# A helical minibinder against a DUF2190 family protein

The target was a DUF2190 family protein, or possibly one domain of it, from an unclassified Candidatus Hydrogenedentes bacterium.

Target sequence: MAFGAMGGPISGLIITCKTPDTGTVALEAGDAVKLTGDYEISNAFAEGDRVFGEAMADCAENGAAVPVRVRGVCVFRYSGTAPAVDGVSGVTPSTEAGRVLVADTSAARGLAVKVNPEAGTVEVLL

Starting binder, 64 residues: HSLEEQIEIVIDAYLSNVKLAIKQFQRNKKEYPPGSKKLKSYEKAFKIQIKANFEDLIRDLKAL

Predicted structure:
């Protein structure tokens, strides 16, 4: 039996990050986040941003700690119609906060490995 | 890898991740006053991080 053959992560890395000191914070567990400073993360994406990892907790407070999975298999909610695993696509940020699009662009991170249309999620190896 | 080697790899990854979590918490603890709201948020995040690492360990061991 190979590592990860049953859909489990081969190895994961979770680090503690923080929310910004100012602005609106509305994180949900499972949100895609970007890195905006020293261990600082946000689910509010702009053009050209890249996915850093998966928020592991809800958070509505500024300057507060949030664990983020940055390696291994992350589970993100996607926007729009269900994507497909094609062997080459990763994820880019969606215009919907915390959500992703499966894409094969220079801004994409990771590799999409499983889509769950009933849950509206995609598993991505970072 | 033999099963014994696969078990060792999984356990070593878990131990490395827990050591990282402890190091991060110890660093963050030094930056904030005891009892502060910010330190409490790091305590909560540390607990979640440890629990998630343990759940990863269990999932990886079950997959062997």
């Amino acid at each position: 039996m190979a590592f990860g053959a049953m859909g489990g992560p081969i190895s994961g890395l979770i680090i503690t990050c923080k929310t910004p000191d100012t602005g609106t914070v509305a994180l949900e567990a499972g949100d895609a986040v970007k890195l905006t400073g020293d261990y600082e993360i946000s689910n509010a994406f702009a053009e050209g941003d890249r996915v850093f990892g998966e928020a592991m907790a809800d958070c509505a407070e500024n300057g507060a700690a949030v664990p983020v999975r940055v390696r291994g298999v992350c589970v993100f909610r996607y926007s729009g119609t269900a994507p497909a695993v094609d062997g080459v696509s990763g994820v880019t940020p969606s215009t919907e906060a915390g959500r992703v699009l499966v894409a094969d662009t220079s801004a994409a991170r990771g590799l999409a490995v499983k889509v769950n249309p009933e849950a509206g999620t995609v598993e991505v190896l970072l | 890898h033999s099963l014994e080697e696969q078990i060792e790899i999984v356990i070593d990854a878990y131990l490395s991740n827990v050591k990282l979590a402890i190091k991060q918490f110890q660093r963050n603890k030094k930056e904030y006053p005891p009892g502060s709201k910010k330190l409490k948020s790091y305590e909560k995040a540390f607990k979640i991080q440890i629990k998630a690492n343990f759940e990863d360990l269990i999932r990886d061991l079950k997959a062997l």

The site on the target comprised strand residues L13 to T16, K18, G63 to P67 and R69, with loop residues including G8 to G12, M56 and E61. It offered nonpolar side chains, backbone groups and a few charges. Every structure below was computed, and every gain, loss or tie is an estimate rather than a measurement.

The starting binder, which the model could not place reliably on the target, was the first working design. Each new design was made from the working design and compared with it.

## L20Q+Q24H

L20Q+Q24H, both in the binder's first helix, was inferior by the score. One mutation made a nonpolar side chain polar, and the other exchanged an amide for an imidazole. With placement uncertain before and after, contacts could not explain the decline, and the starting sequence was kept.

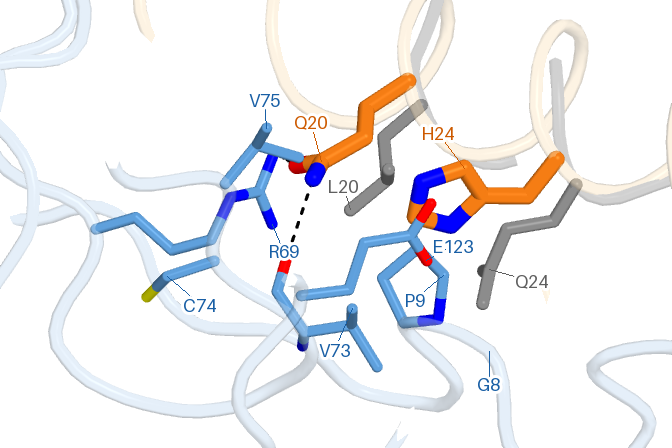
L20Q+Q24H near target R69, V73 and V75, with the old binder laid onto the new pose, old side chains in gray, new ones in orange and target residues in blue. Each close-up shows one of several predicted models, with close polar atoms joined by dashes; the description keeps to bonds found in a majority of the models.

## L20F+N53T

With L20F+N53T, the binder became more likely to bind, by the model, and took up a defined position. Binder F20 rested against target I15, while T53, in the second helix, grazed target I14. A broad aromatic ring plausibly suits the branched hydrocarbon of isoleucine, although the two mutations could not be credited separately. This became the working design.

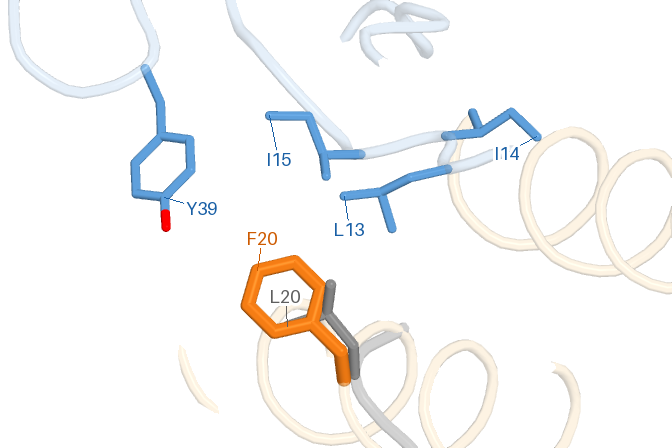
L20F beside target L13, I14, I15 and Y39.

## F20Y

F20Y scored as inferior. The binder's phenylalanine had lain against target I15, and with tyrosine the complex became uncertain. The only addition was a hydroxyl, which may have been costly to accommodate beside a nonpolar surface. F20 stayed.

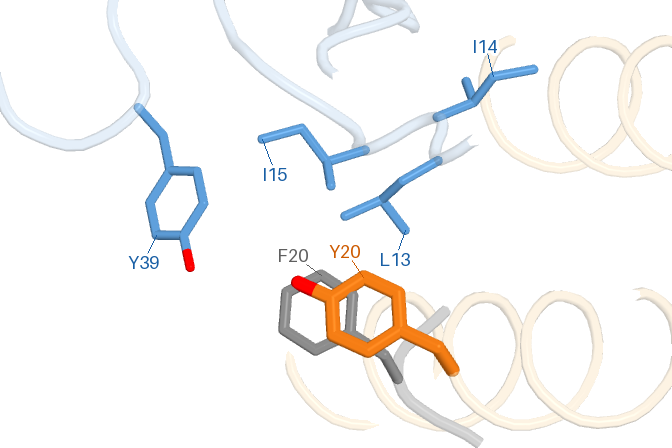
F20Y with target L13, I14, I15 and Y39.

## A13E+Y42N

The model judged A13E+Y42N far less likely to bind and could no longer place it reliably. Binder A13 had brushed target S11, and binder Y42 had covered target T16 and A65. Asparagine probably could not replace the ring's surface, but the new charge at position 13 may also have interfered. Neither mutation was kept.

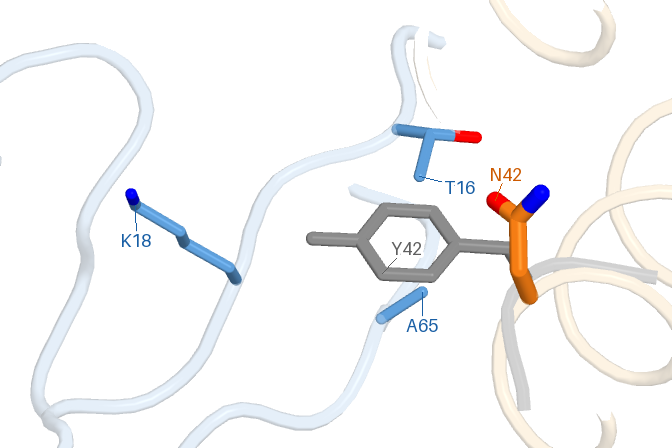
Y42N near target T16, K18 and A65.

## N17T+F20V

N17T+F20V was far inferior by the score and was discarded. Binder N17 had hydrogen-bonded to the backbone of target G12, and F20 had met target I15. Threonine and valine may both have lacked the reach, and their β-branching is less suited to a helix. No dependable arrangement remained to show which mattered.

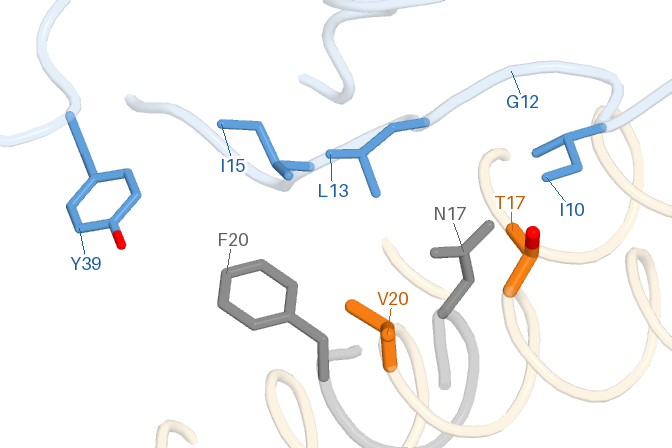
N17T+F20V among target I10, G12, L13, I15 and Y39.

## L57F

L57F, in the second helix, proved superior by the score and entered the working design. Neither side chain made persistent contact with the target, so the interface did not explain the gain. The larger ring may have improved packing within the binder.

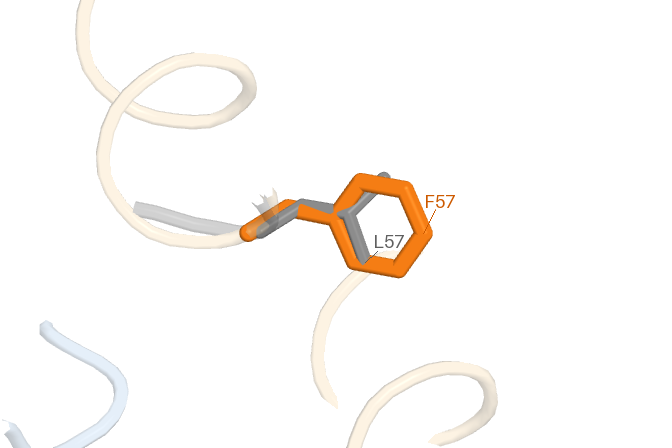
L57F, with no target residue close enough to be drawn.

## N17S+D56P

N17S+D56P left the binder much less likely to bind, by the model, and without a defined position. Binder N17 and D56 had both hydrogen-bonded to the backbone of target G12, and D56 had formed a salt bridge with target R69. Serine shortened one side chain, while proline removed the other's charge and probably distorted the second helix. The pair was dropped.

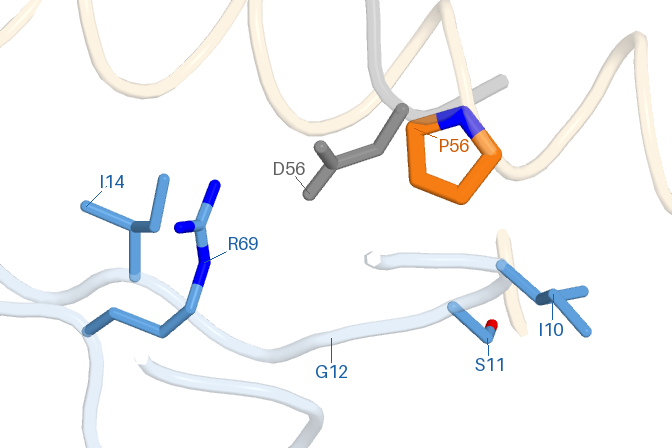
D56P near target S11, G12, I14 and R69.

## Q49L+A63V

A large fall in the score marked Q49L+A63V as inferior, and it was set aside. Binder Q49 had lain along target I14 and I15, hydrogen-bonding to T16 and the I14 backbone, while binder A63 had met target P9. Leucine cannot form those side-chain bonds, and valine added bulk beside the proline. Either could explain why the complex became uncertain.

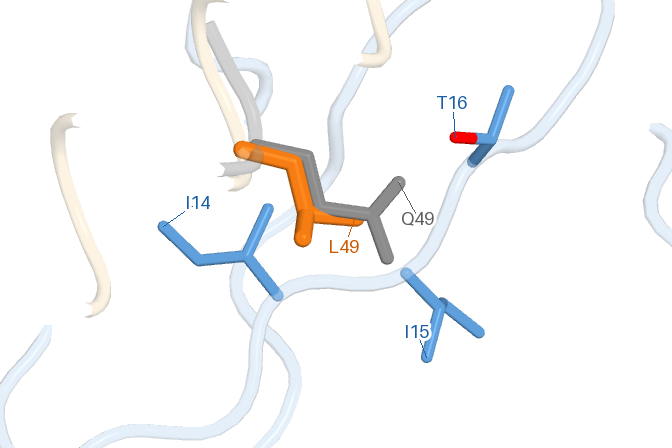
Q49L beside target I14, I15 and T16.

## Q24I+K38M

By the model, Q24I+K38M was far less likely to bind. Binder Q24 had rested on target I15 and T16 and hydrogen-bonded to the T16 backbone, whereas binder K38 had only skimmed target D21 and G63. The mutant had no reliable placement and was not retained. Loss of the amide seemed the likelier cause, though it was not tested alone.

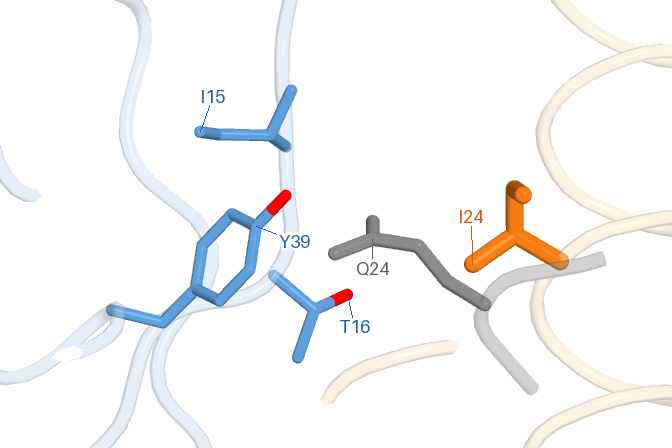
Q24I near target I15, T16 and Y39.

## T53I+D60S

T53I+D60S came out far inferior by the score. Binder I53 grazed target I14 just as threonine had. Binder D60 had pressed against target S11 and hydrogen-bonded to its backbone, but the shorter, neutral serine only brushed target P9, I10 and S11. Packing of binder A52 on target I14 and binder A63 on target P9 also disappeared, suggesting a wider loosening. T53 and D60 stayed.

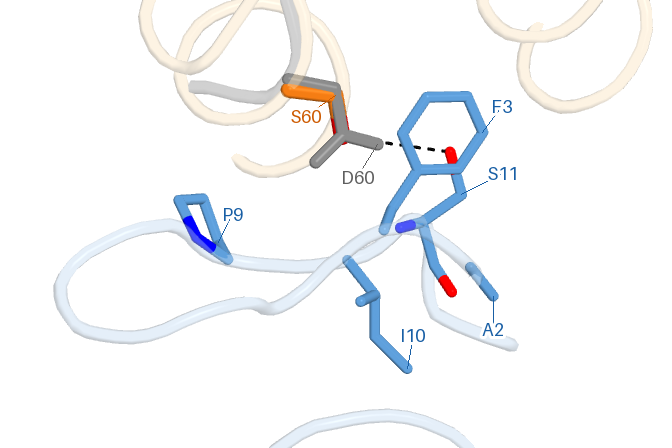
D60S with target P9, I10 and S11.

## A45L

A45L alone made the design much less likely to bind, by the model. The binder's alanine had fitted against target A65 and P67, and with leucine the complex lost definition. The helix probably approached too closely here to admit a larger side chain, even a nonpolar one. Alanine was retained.

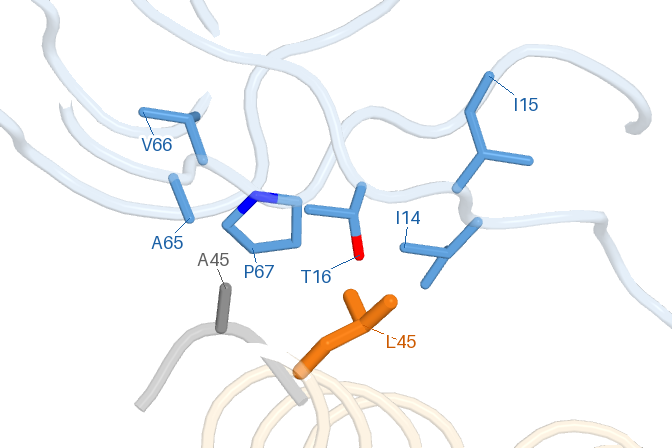
A45L facing target A65, V66 and P67.

## D56E+L64V

The score rated D56E+L64V far inferior, with placement again uncertain, and both mutations were dropped. Glutamate preserved the charge of binder D56, but its extra methylene may have misaligned the bonds to target R69 and the G12 backbone. The binder's terminal L64 had made no lasting target contact, although a contribution from valine could not be excluded.

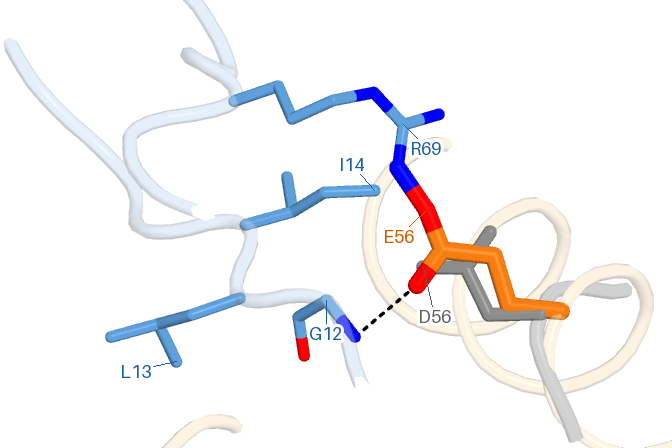
D56E near target G12, I14 and R69.

## H1Q+F20I

H1Q+F20I was less likely to bind, by the model, and was not adopted. Binder I20 only skimmed target L13 and I15, where F20 had packed against I15. Binder Q1 brushed target F3, which histidine had not steadily reached. Binder V10 gained contact with target P9, while A52 lost target I14. The lighter contact at position 20 suggested that nonpolar character alone could not replace the ring.

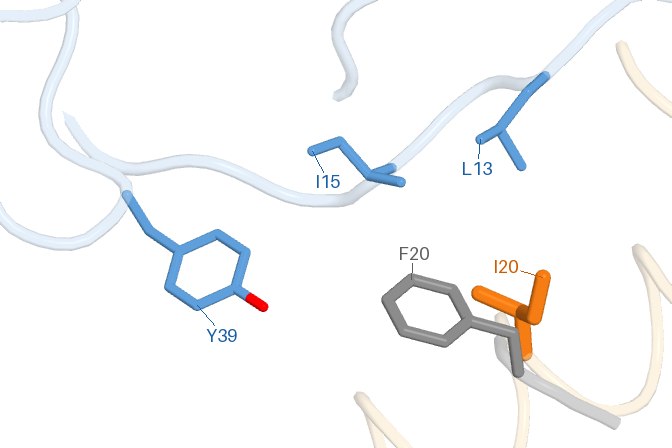
F20I beside target L13, I15 and Y39.

## Q24L+Q49W

For Q24L+Q49W, the result was far inferior by the score. Both binder glutamines had combined packing with hydrogen bonds along target I14 to T16. Leucine offered no polar group, and tryptophan brought a bulky ring unlikely to reproduce an amide's geometry. The model found no trustworthy arrangement, and the glutamines stayed.

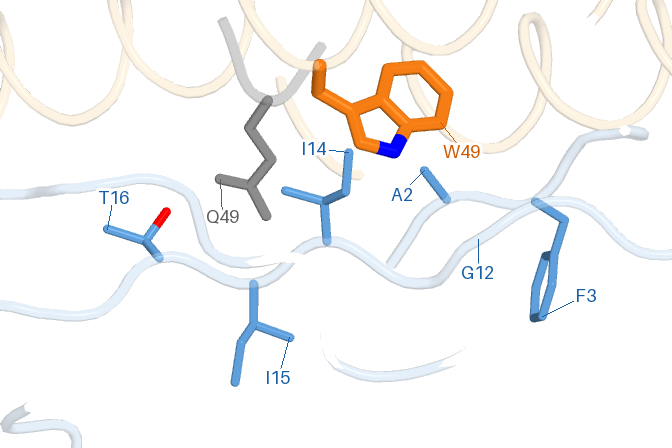
Q49W near target G12, I14, I15 and T16.

## A13T+A52G

A13T+A52G was more likely to bind, by the model, and became the working design. Binder T13 grazed target S11 as alanine had. Binder A52 had packed against target I14 and M56, whereas G52 only brushed target I14 and R69. Binder V10 gained contact with target P9, and D60 lost its bond to the target S11 backbone. The binder may have settled differently, but these mixed changes did not clearly explain the gain.

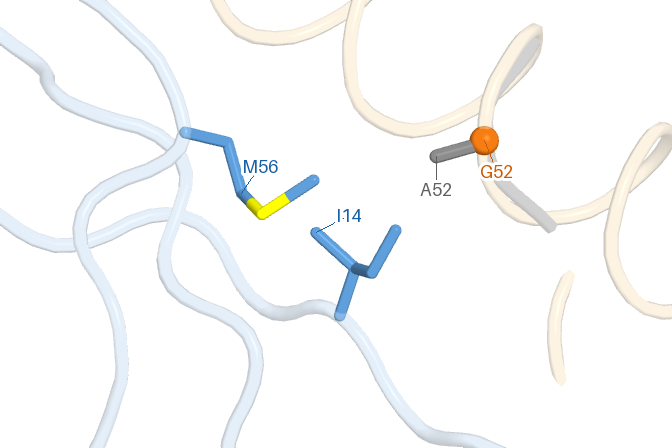
A52G beside target I14 and M56.

## N28A+K62E

The score found N28A+K62E superior, and both mutations were carried forward. Binder position 28 gave up a light touch on target T16, and position 62 had no persistent target contact with either charge. Binder A45 gained packing against target P67. Alanine's helix preference or the altered charge may have helped indirectly.

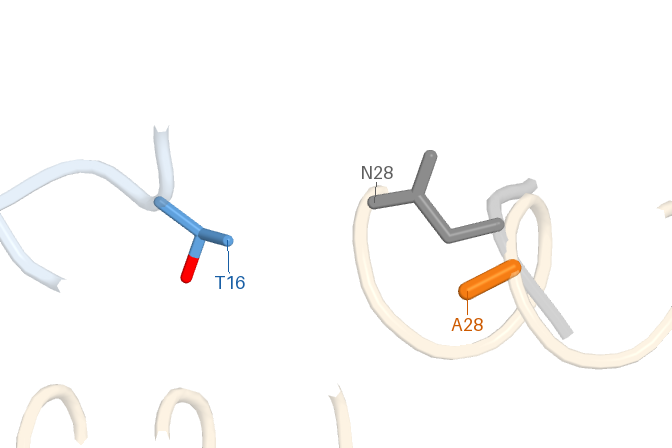
N28A near target T16.

## K23S

K23S was about as likely to bind as the working design, by the model. Neither side chain at this first-helix position steadily engaged the target, and the loss of binder A63's contact with target G8 had little apparent effect. K23 was kept.

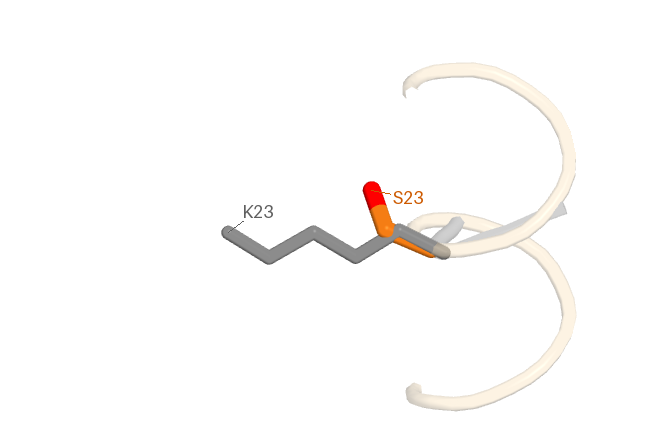
K23S, with no target residue within drawing distance.

## Q26E+I50M

With Q26E+I50M, the score was essentially unchanged, as was the working design. Neither binder position held a target contact before or after, which may explain the tolerance. Binder A63 did lose its packing against target P9.

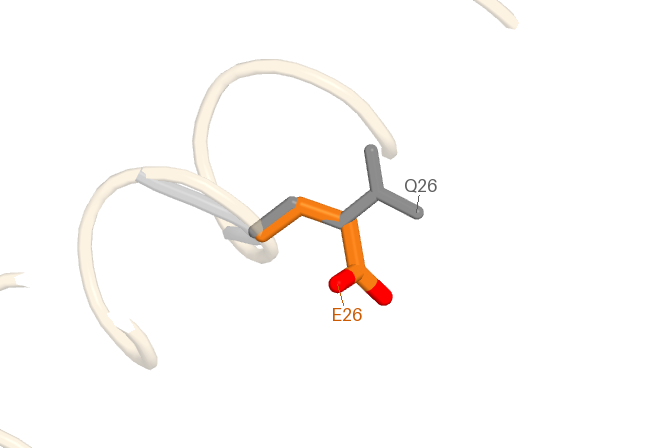
Q26E, with no target residue near enough to show.

## F25L+K47G

F25L+K47G was far inferior by the score and was rejected. Neither position steadily touched the target, yet the interface shifted. Binder Q49 gained a bond to the target T16 backbone, and binder D60 gained contacts with target I10 and S11. Meanwhile, binder Q24 lost packing on target T16, A45 lost target P67, and K37 lost its salt bridge with target E61. A smaller nonpolar side chain and a flexible glycine may have weakened the helical framework.

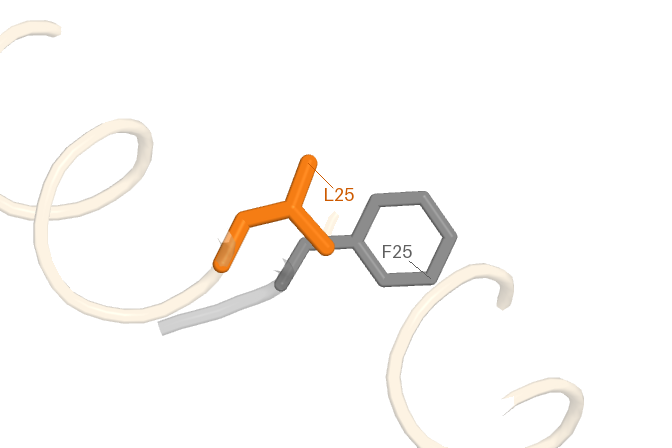
F25L, with no target residue close enough to appear.

## The final design

The best design combined A13T+L20F+N28A+A52G+N53T+L57F+K62E. By the model, it was far more likely to bind than the starting sequence, and its interface was predicted with confidence.

Final sequence: HSLEEQIEIVIDTYLSNVKFAIKQFQRAKKEYPPGSKKLKSYEKAFKIQIKGTFEDFIRDLEAL

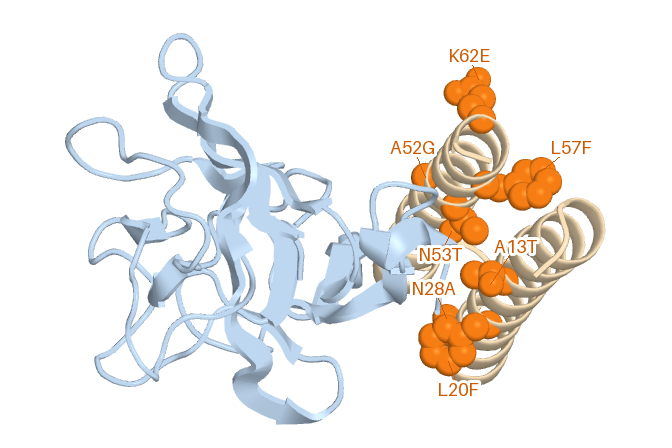
The final complex, with the target in pale blue, the binder in pale orange and side chains that differ from the start as orange spheres.

## What the target asked of a binder

The predictions favored polar side chains along target G12 to T16. Binder N17 bonded to the G12 backbone, Q24 to the T16 backbone, and Q49 to T16 and the I14 backbone. Every design replacing these amides fared worse, though each carried two mutations. Beside them, phenylalanine was the preferred residue tried at binder position 20, against target I15, and binder Y42 covered target T16 and A65.

Target A64 to P67 received binder S41, A45 and I48, with S41 bonding to the A65 backbone and position 45 favoring a small side chain. Salt bridges joined binder K37 to target E61 and binder D56 to target R69, although binder R59 left a like charge near R69. Binder D60, A63 and L64 gathered around target P9, with D60 bonding to the I10 backbone.

The predictions argued against a hydroxyl on the ring at position 20 and against leucine at 45. Less conclusively, they disfavored replacing the aspartates at 56 and 60, or putting proline at 56 or glycine at 47. Positions away from the target also deserved care, since L57F helped and F25L+K47G hurt greatly without steadily touching it.